Researcher: A glutamate on one of the target's helices meets several residues of our nanobody's CDR2 loop at once. The target is a heavy-metal-associated domain-containing protein from a Planctomycetaceae bacterium.

Target sequence: MRYVIAGLAACLFAGAVQAGDVTVKGVHLCCGKCVKGATAALEGAEGVSGLTIDKDAGSIVFQAESSEVAQNAIAELAKAGFAGRATLGEERIKLPKINVKKGTTSNEFAIKDVHLCCGGCVNGVKEALEDVEGISEVAGDMEKSVVTIKGDGVDVRKAVQALRKAGFNGTPDLGS

Starting nanobody: EVQLVESGGGLVQAGGSLRLSCVASGIDDDLDAMAWYRQPPGNERDWVATILPRKTMYADSVKGRFTVSRDNAKNTLYLQMNSLEPEDTATYYCWDMVRSIWGQGTLVTVSS

Predicted starting complex, target first:
């Protein structure tokens, strides 16, 4: 049973800093302005190196000095309106929590800070929201980075989740 | 049509220096997020350096020896390679991340 002892030694490193490759897939990157926005979001991130973006693949790759650096980098991308499926090595990195109570519905609300760099981004948002129940109208304001949603009893969290699946992030604003 | 053309490769002795250029033609805006990659003989293409508007990044294997820079007046990306080692032997490629285009490559051979 000597390899059981080796498992206990691995536990001593479980909370430790983990450097590694971060891959973010499924990011909406339809134009050069999207790439500029994503690189700008990470340009000031300390402990990030190897940053490259392949817009045709919808992928962002970088090296992080630790899992904390990786999580902060993903949060910075999300703050800039980008979402994707992120891993540090084999580990999934979660996007920031959606700060809206489960089951919250609205007939009209905005989602702010969505990266709407070009017409392709606006079209991508409209396509992402097509399958969300209750939506009748979606408008994108590229200058304000705001998506406006109208409908009947639209689930706010599901709308944000649909955007995230399409590679966008944003912050719901229910009008206070 | 946008093209990237690398030049400045060649044969150099270990410990020597070489400066690569990547000239962009057909562009209507300044160079922005760019990278250098290299492909050693028989191997996959490896990341070397990234240049952003206000930051540069280097692979650990080249840090302190290589310097990436650009001259937007000439639409040119540079890679200054100092203290070259035989392991630096590769075809070097530039990549424009914003436009999603690769150059054709320039061969660097470092002899011992």
């Amino acid at each position: 049973m000597r390899y059981v002892i080796a498992g206990l030694a691995a536990c001593l490193f479980a909370g430790a800093v983990q450097a590694g490759d971060v891959t973010v897939k499924g990011v909406h990157l339809c134009c050069g302005k999207c790439v500029k926005g994503a690189t700008a979001a990470l340009e000031g991130a300390e402990g990030v190196s190897g940053l490259t973006i392949d817009k045709d693949a919808g992928s962002i790759v970088f090296q992080a000095e630790s899992s904390e650096v990786a999580q902060n980098a993903i949060a910075e991308l999300a703050k800039a309106g980008f979402a994707g499926r992120a891993t540090l090595g084999e580990e999934r990195i979660k996007l920031p929590k959606i700060n809206v109570k489960k089951g919250t519905t609205s007939n009209e609300f905005a989602i702010k800070d969505v990266h709407l760099c070009c017409g392709g981004c606006v079209n991508g948002v409209k396509e992402a929201l097509e399958d969300v129940e209750g939506i009748s109208e979606v408008a994108g304001d590229m200058e304000k980075s705001v998506v406006t949603i109208k409908g009947d009893g639209v689930d706010v969290r599901k709308a944000v989740q649909a955007l995230r699946k399409a590679g966008f992030n944003g912050t719901p604003d229910l009008g206070s | 049509e946008v093209q990237l053309v690398e030049s400045g490769g060649g044969l150099v002795q270990a410990g020597g220096s070489l400066r690569l250029s990547c000239v962009a033609s057909g562009i209507d805006d300044d160079l922005d997020a760019m990278a250098w990659y290299r492909q050693p003989p028989g191997n996959e293409r490896d990341w070397v350096a990234t240049i952003l508007p206000r930051k540069t990044m280097y692979a650990d294997s080249v840090k302190g020896r290589f310097t990436v820079s650009r001259d937007n007046a000439k639409n040119t990306l540079y890679l200054q390679m100092n203290s070259l080692e035989p392991e630096d032997t590769a075809t070097y490629y530039c990549w424009d991340m914003v436009r999603s285009i690769w150059g054709q490559g320039t061969l660097v051979t470092v002899s011992s």

Modeller: That glutamate is E43, numbering each chain sequentially rather than by an antibody scheme. Every structure and change in binding here is predicted, not measured.

Researcher: The first design combines K55→R in CDR2 and S100→W in CDR3. Binder K55 hydrogen-bonds to target E43 and A45, while S100 lies against target K55 and bonds to D56. Is this a predicted downgrade?

Modeller: Yes, a large one, with no reliable binding arrangement. Tryptophan may be too bulky for the serine's place, but the paired replacements cannot be judged separately.

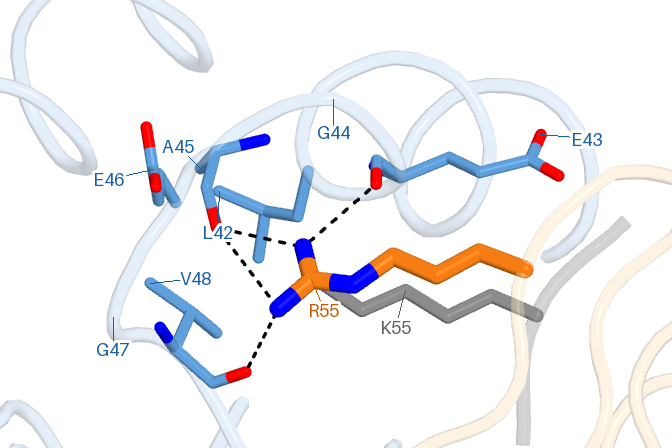
K55→R near target E43, A45 and V48, with the old side chain gray, the new one orange and target residues blue. Only one of the repeated predictions is pictured each time, with dashes for its possible hydrogen bonds; the discussion ignores those that don't recur across predictions.

Researcher: Next come P53→Q in CDR2 and W95→T in CDR3. The proline grazes target E43, and the tryptophan brushes I53 and D54. Does predicted binding match, exceed or fall short of the parent sequence's?

Modeller: It falls short. The glutamine's backbone bonds to E43, but the threonine makes no lasting contact. Binder K55 loses a hydrogen bond to E43, and S100 its bond to D56. Either replacement could be responsible.

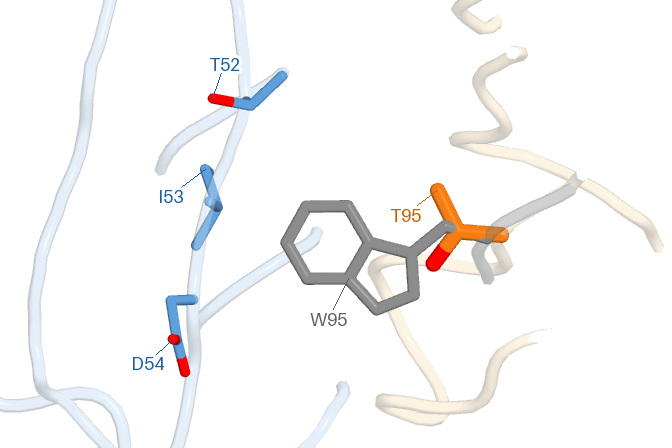
W95→T beside target T52, I53 and D54.

Researcher: True or false: W95→G alone, removing that lightly touching ring, changes predicted binding very little.

Modeller: False; it deteriorates. Glycine has no steady hold on the target, although binder D32 gains a salt bridge to target K36. Since threonine also appears in a weaker design, the tryptophan's bulk may support CDR3 or fill space beside the target strand.

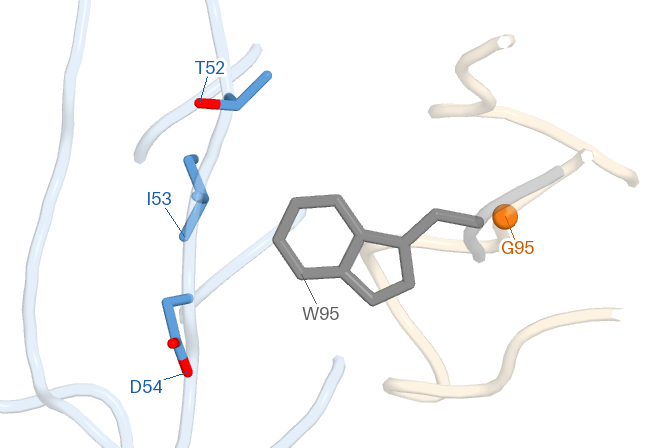
W95→G beside target T52, I53 and D54.

Researcher: In CDR3, M97 rests on the target's strand residues T52 and I53. Should M97→P count as a downgrade?

Modeller: Yes, predicted binding drops sharply, and the complex is uncertain. Proline lacks methionine's reach and restricts the backbone, so it probably both removes packing and distorts the loop.

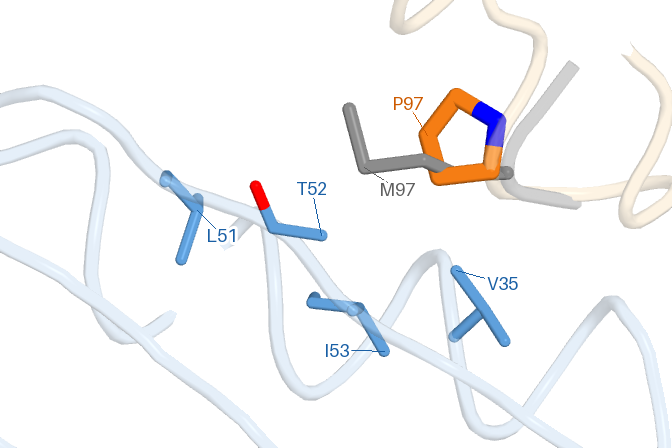
M97→P near target V35, T52 and I53.

Researcher: How does D32→K with P53→I compare with the parent sequence? D32, in CDR1, sits against target K36, and P53 skims E43.

Modeller: It falls far short in the prediction, with no dependable placement. A lysine facing K36 could be repelled, and losing proline could loosen CDR2. Neither effect is isolated.

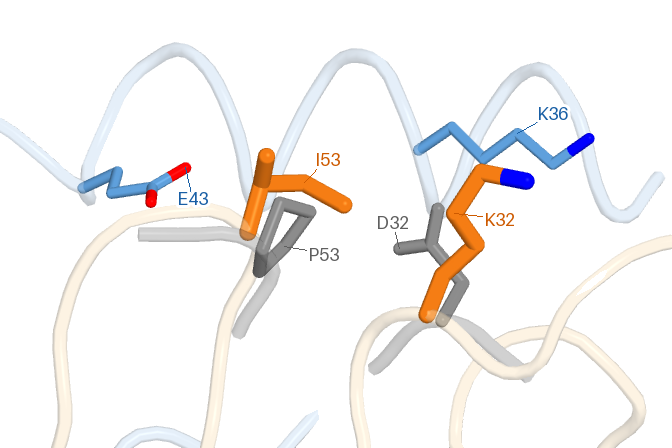
D32→K and P53→I with target K36 and E43.

Researcher: Take A35→N in CDR1 with R54→N in CDR2. The alanine hardly reaches target T52, while the arginine makes a salt bridge and a backbone hydrogen bond with E43. True or false: predicted binding scarcely moves.

Modeller: False; it improves, and this becomes the parent sequence. N35 bonds to the backbone of target L51, and N54 keeps the backbone bond to E43 without the salt bridge. Binder L52 gains contact with L51, while D32 loses its packing against K36. Asparagine's amide plausibly suits the exposed target backbone, though the credit belongs to the pair.

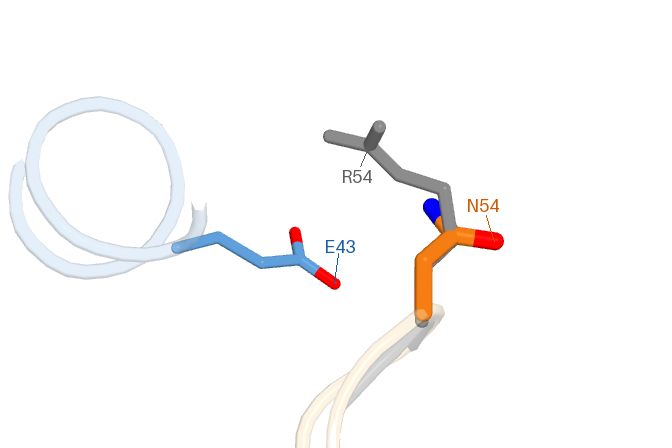
R54→N beside target E43.

Researcher: M57 in CDR2 lies across target S49 and L51. Is M57→L expected to be a step down?

Modeller: Yes, a steep one, leaving no trustworthy binding mode. Leucine is similarly hydrophobic but branched, so this spot may need methionine's slender, flexible shape.

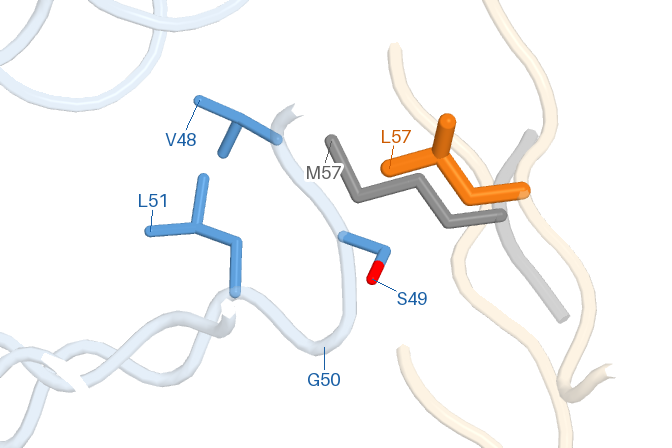
M57→L near target V48, S49, G50 and L51.

Researcher: Now K55→R by itself. The binder's lysine leans on target E43 and hydrogen-bonds to the backbones of E43 and A45. Does it retain, exceed or fall short of the parent sequence's predicted binding?

Modeller: It exceeds it and is carried forward. Arginine keeps those contacts and also reaches the backbone of target V48, probably because its guanidinium group can serve several carbonyls together. Binder N35 now engages target T52, while L52 loses contact with L51. This casts suspicion on S100→W in the first design, although the parent sequence differed then.

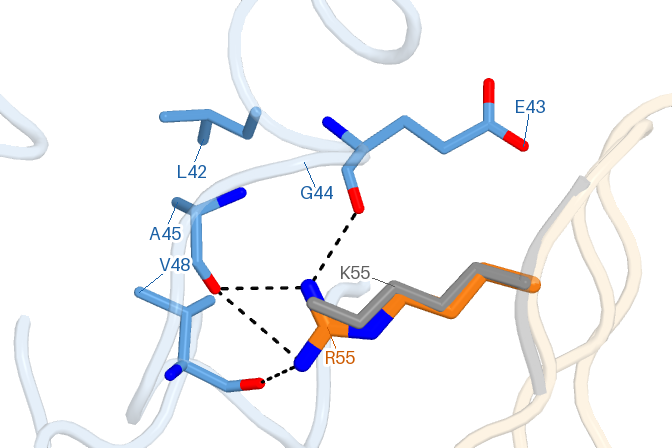
K55→R with target E43, A45 and V48.

Researcher: Y58 in CDR2 has no persistent contact with the target. True or false: Y58→L makes little predicted difference.

Modeller: False; modelled binding improves, giving a new parent sequence. Leucine makes no steady contact either, though binder V98 gains packing against target V35. The contacts do not really explain the gain.

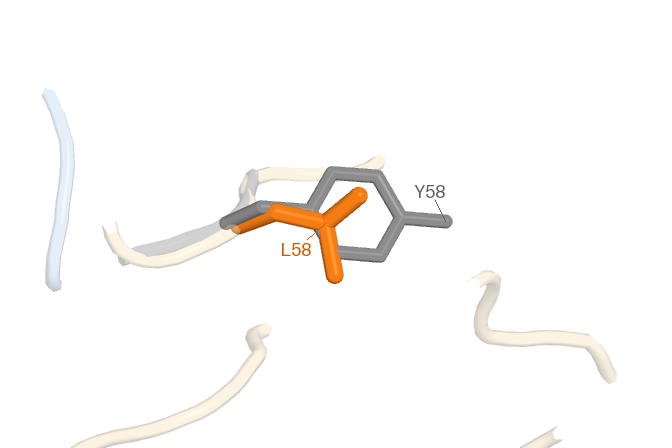
Y58→L, with the old binder overlaid on the new pose and no target residue close enough to draw.

Researcher: Back to the methionine against target S49 and L51: is M57→Y a downgrade?

Modeller: Yes, a large predicted one, without a convincing complex. A rigid ring and a branched chain both fare badly here, suggesting that shape matters beyond hydrophobicity.

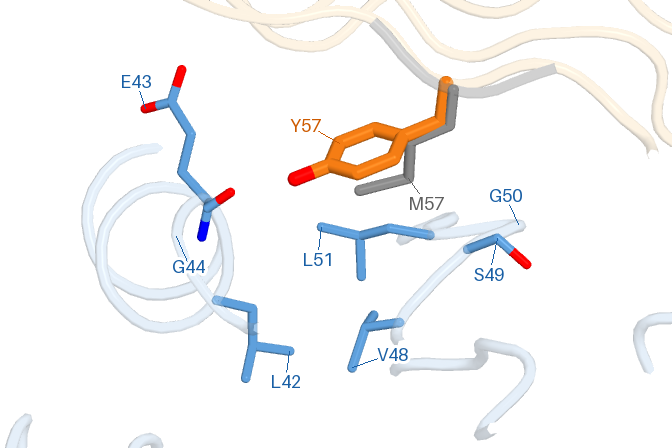
M57→Y near target S49, G50 and L51, with the variant overlaid on the earlier design's pose.

Researcher: Consider D32→Y with S100→P. In this parent sequence, D32 forms a salt bridge with target K36, and S100 only brushes target D54, K55 and D56. Where does predicted binding land?

Modeller: Far below the parent sequence's. Tyrosine rests against K36 without the charge pairing, and proline grazes target K55 and D56. Binder N35 and Y37 lose packing against T52, as does T50 against L51. The missing salt bridge or a stiffened CDR3 might shift the whole nanobody.

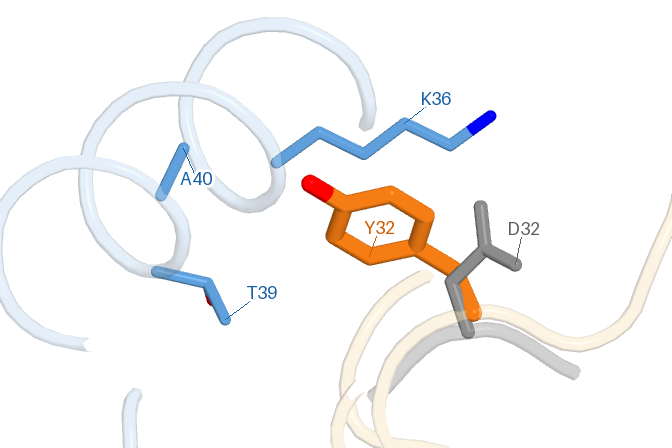
D32→Y near target K36, T39 and A40.

Researcher: V98 in CDR3 nestles against G32, V35 and K36 on the target helix. True or false: V98→I leaves predicted binding nearly unchanged.

Modeller: True, and the parent sequence keeps valine. Isoleucine holds V35 and K36 but loses G32. The patch seems to accept either branched hydrophobic residue without rewarding the extra carbon.

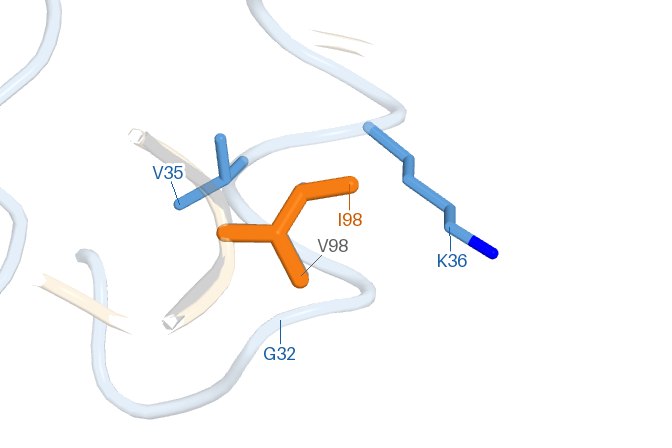
V98→I against target G32, V35 and K36.

Researcher: Another design pairs L52→Q with S100→Y. L52, in CDR2, covers target T39 and E43, while S100 lightly meets target D54 through D56. Is that a downgrade?

Modeller: Yes, predicted binding is much weaker and the placement unreliable. Glutamine may spoil a nonpolar contact, or tyrosine may crowd the target. Every S100 replacement so far comes with another change, so its role stays uncertain.

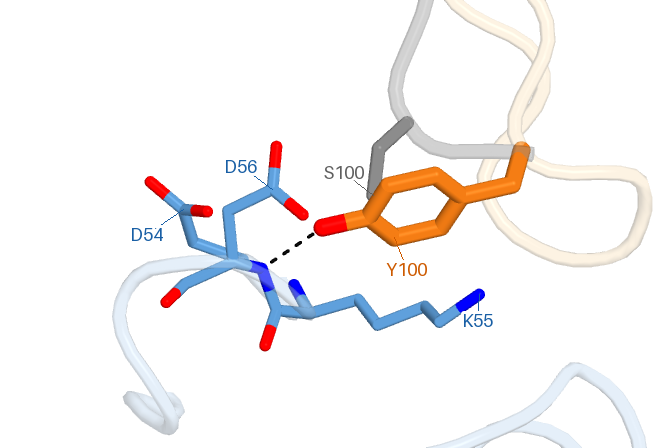
S100→Y near target D54, K55 and D56.

Researcher: What about L52→R alone, replacing the leucine over target T39 and E43? Does predicted binding hold, rise or fall?

Modeller: It falls a long way, and no credible arrangement emerges, despite the nearby negative charge. Together with the glutamine design, this suggests a need for compact hydrophobic cover over threonine's methyl group and glutamate's carbon chain.

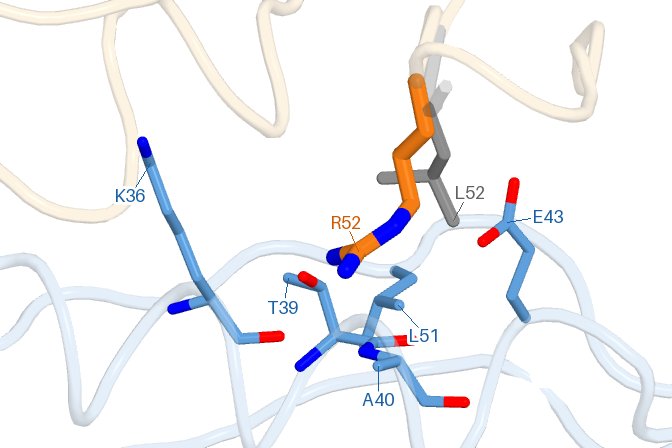
L52→R near target T39 and E43, with the variant overlaid on the earlier design's pose.

Researcher: Now P53→Q with N54→G. The proline just touches target E43, and the asparagine's backbone bonds to it. True or false: predicted binding changes very little.

Modeller: False; it deteriorates greatly, with no well-defined complex. Removing proline while adding glycine may leave CDR2 too flexible to present its backbone to E43, though their separate effects are unknown.

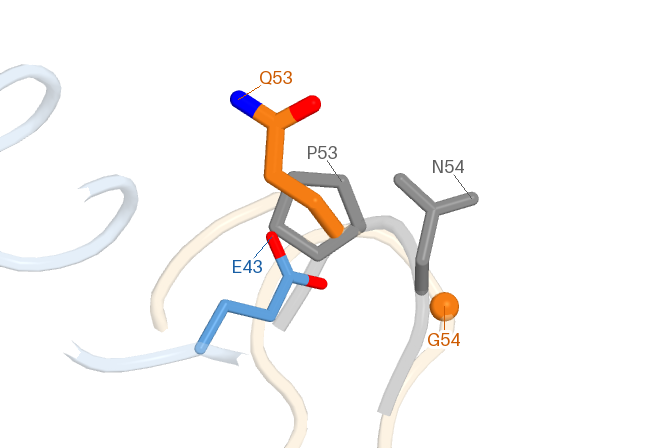
P53→Q and N54→G near target E43, with the variant overlaid on the earlier design's pose.

Researcher: Which design is best overall?

Modeller: The one carrying A35→N, R54→N, K55→R and Y58→L. It is predicted to bind far better than the starting nanobody, with a confidently modelled interface.

Its sequence: EVQLVESGGGLVQAGGSLRLSCVASGIDDDLDAMNWYRQPPGNERDWVATILPNRTMLADSVKGRFTVSRDNAKNTLYLQMNSLEPEDTATYYCWDMVRSIWGQGTLVTVSS

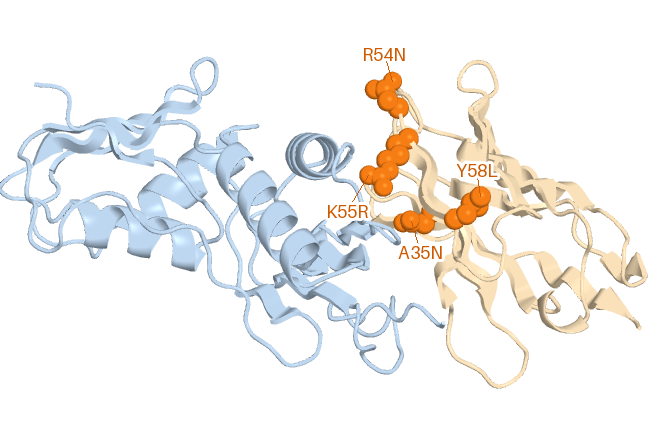
The whole final complex, with the target pale blue, the binder pale orange and side chains that differ from the start as orange spheres.

Researcher: So what does this target want from a binder?

Modeller: Around target E43, the predictions favor hydrogen bonds: binder N54 uses its backbone, and R55 reaches the backbones of E43, A45 and V48. The salt bridge from binder position 54 appears dispensable. Nearby, they favor hydrophobic leucine at binder position 52 and flexible methionine at 57.

Along target L51 to D54, they favor polar partners in binder N35, Y37 and T50, packing from M97, and a bulky W95, which in the final model bonds to the backbone of I53 and contacts L12. Framework W47 covers target S49 and G50. Target K36 pairs with acidic binder D29 and D32, beside valine or isoleucine at 98. Leucine is preferred to tyrosine at binder 58, for unclear reasons.

On the binder, the predictions argue against shrinking W95, proline at 97, arginine at 52, and leucine or tyrosine at 57. Replacing D32, P53 or S100 also looks risky, but that evidence comes only from paired replacements.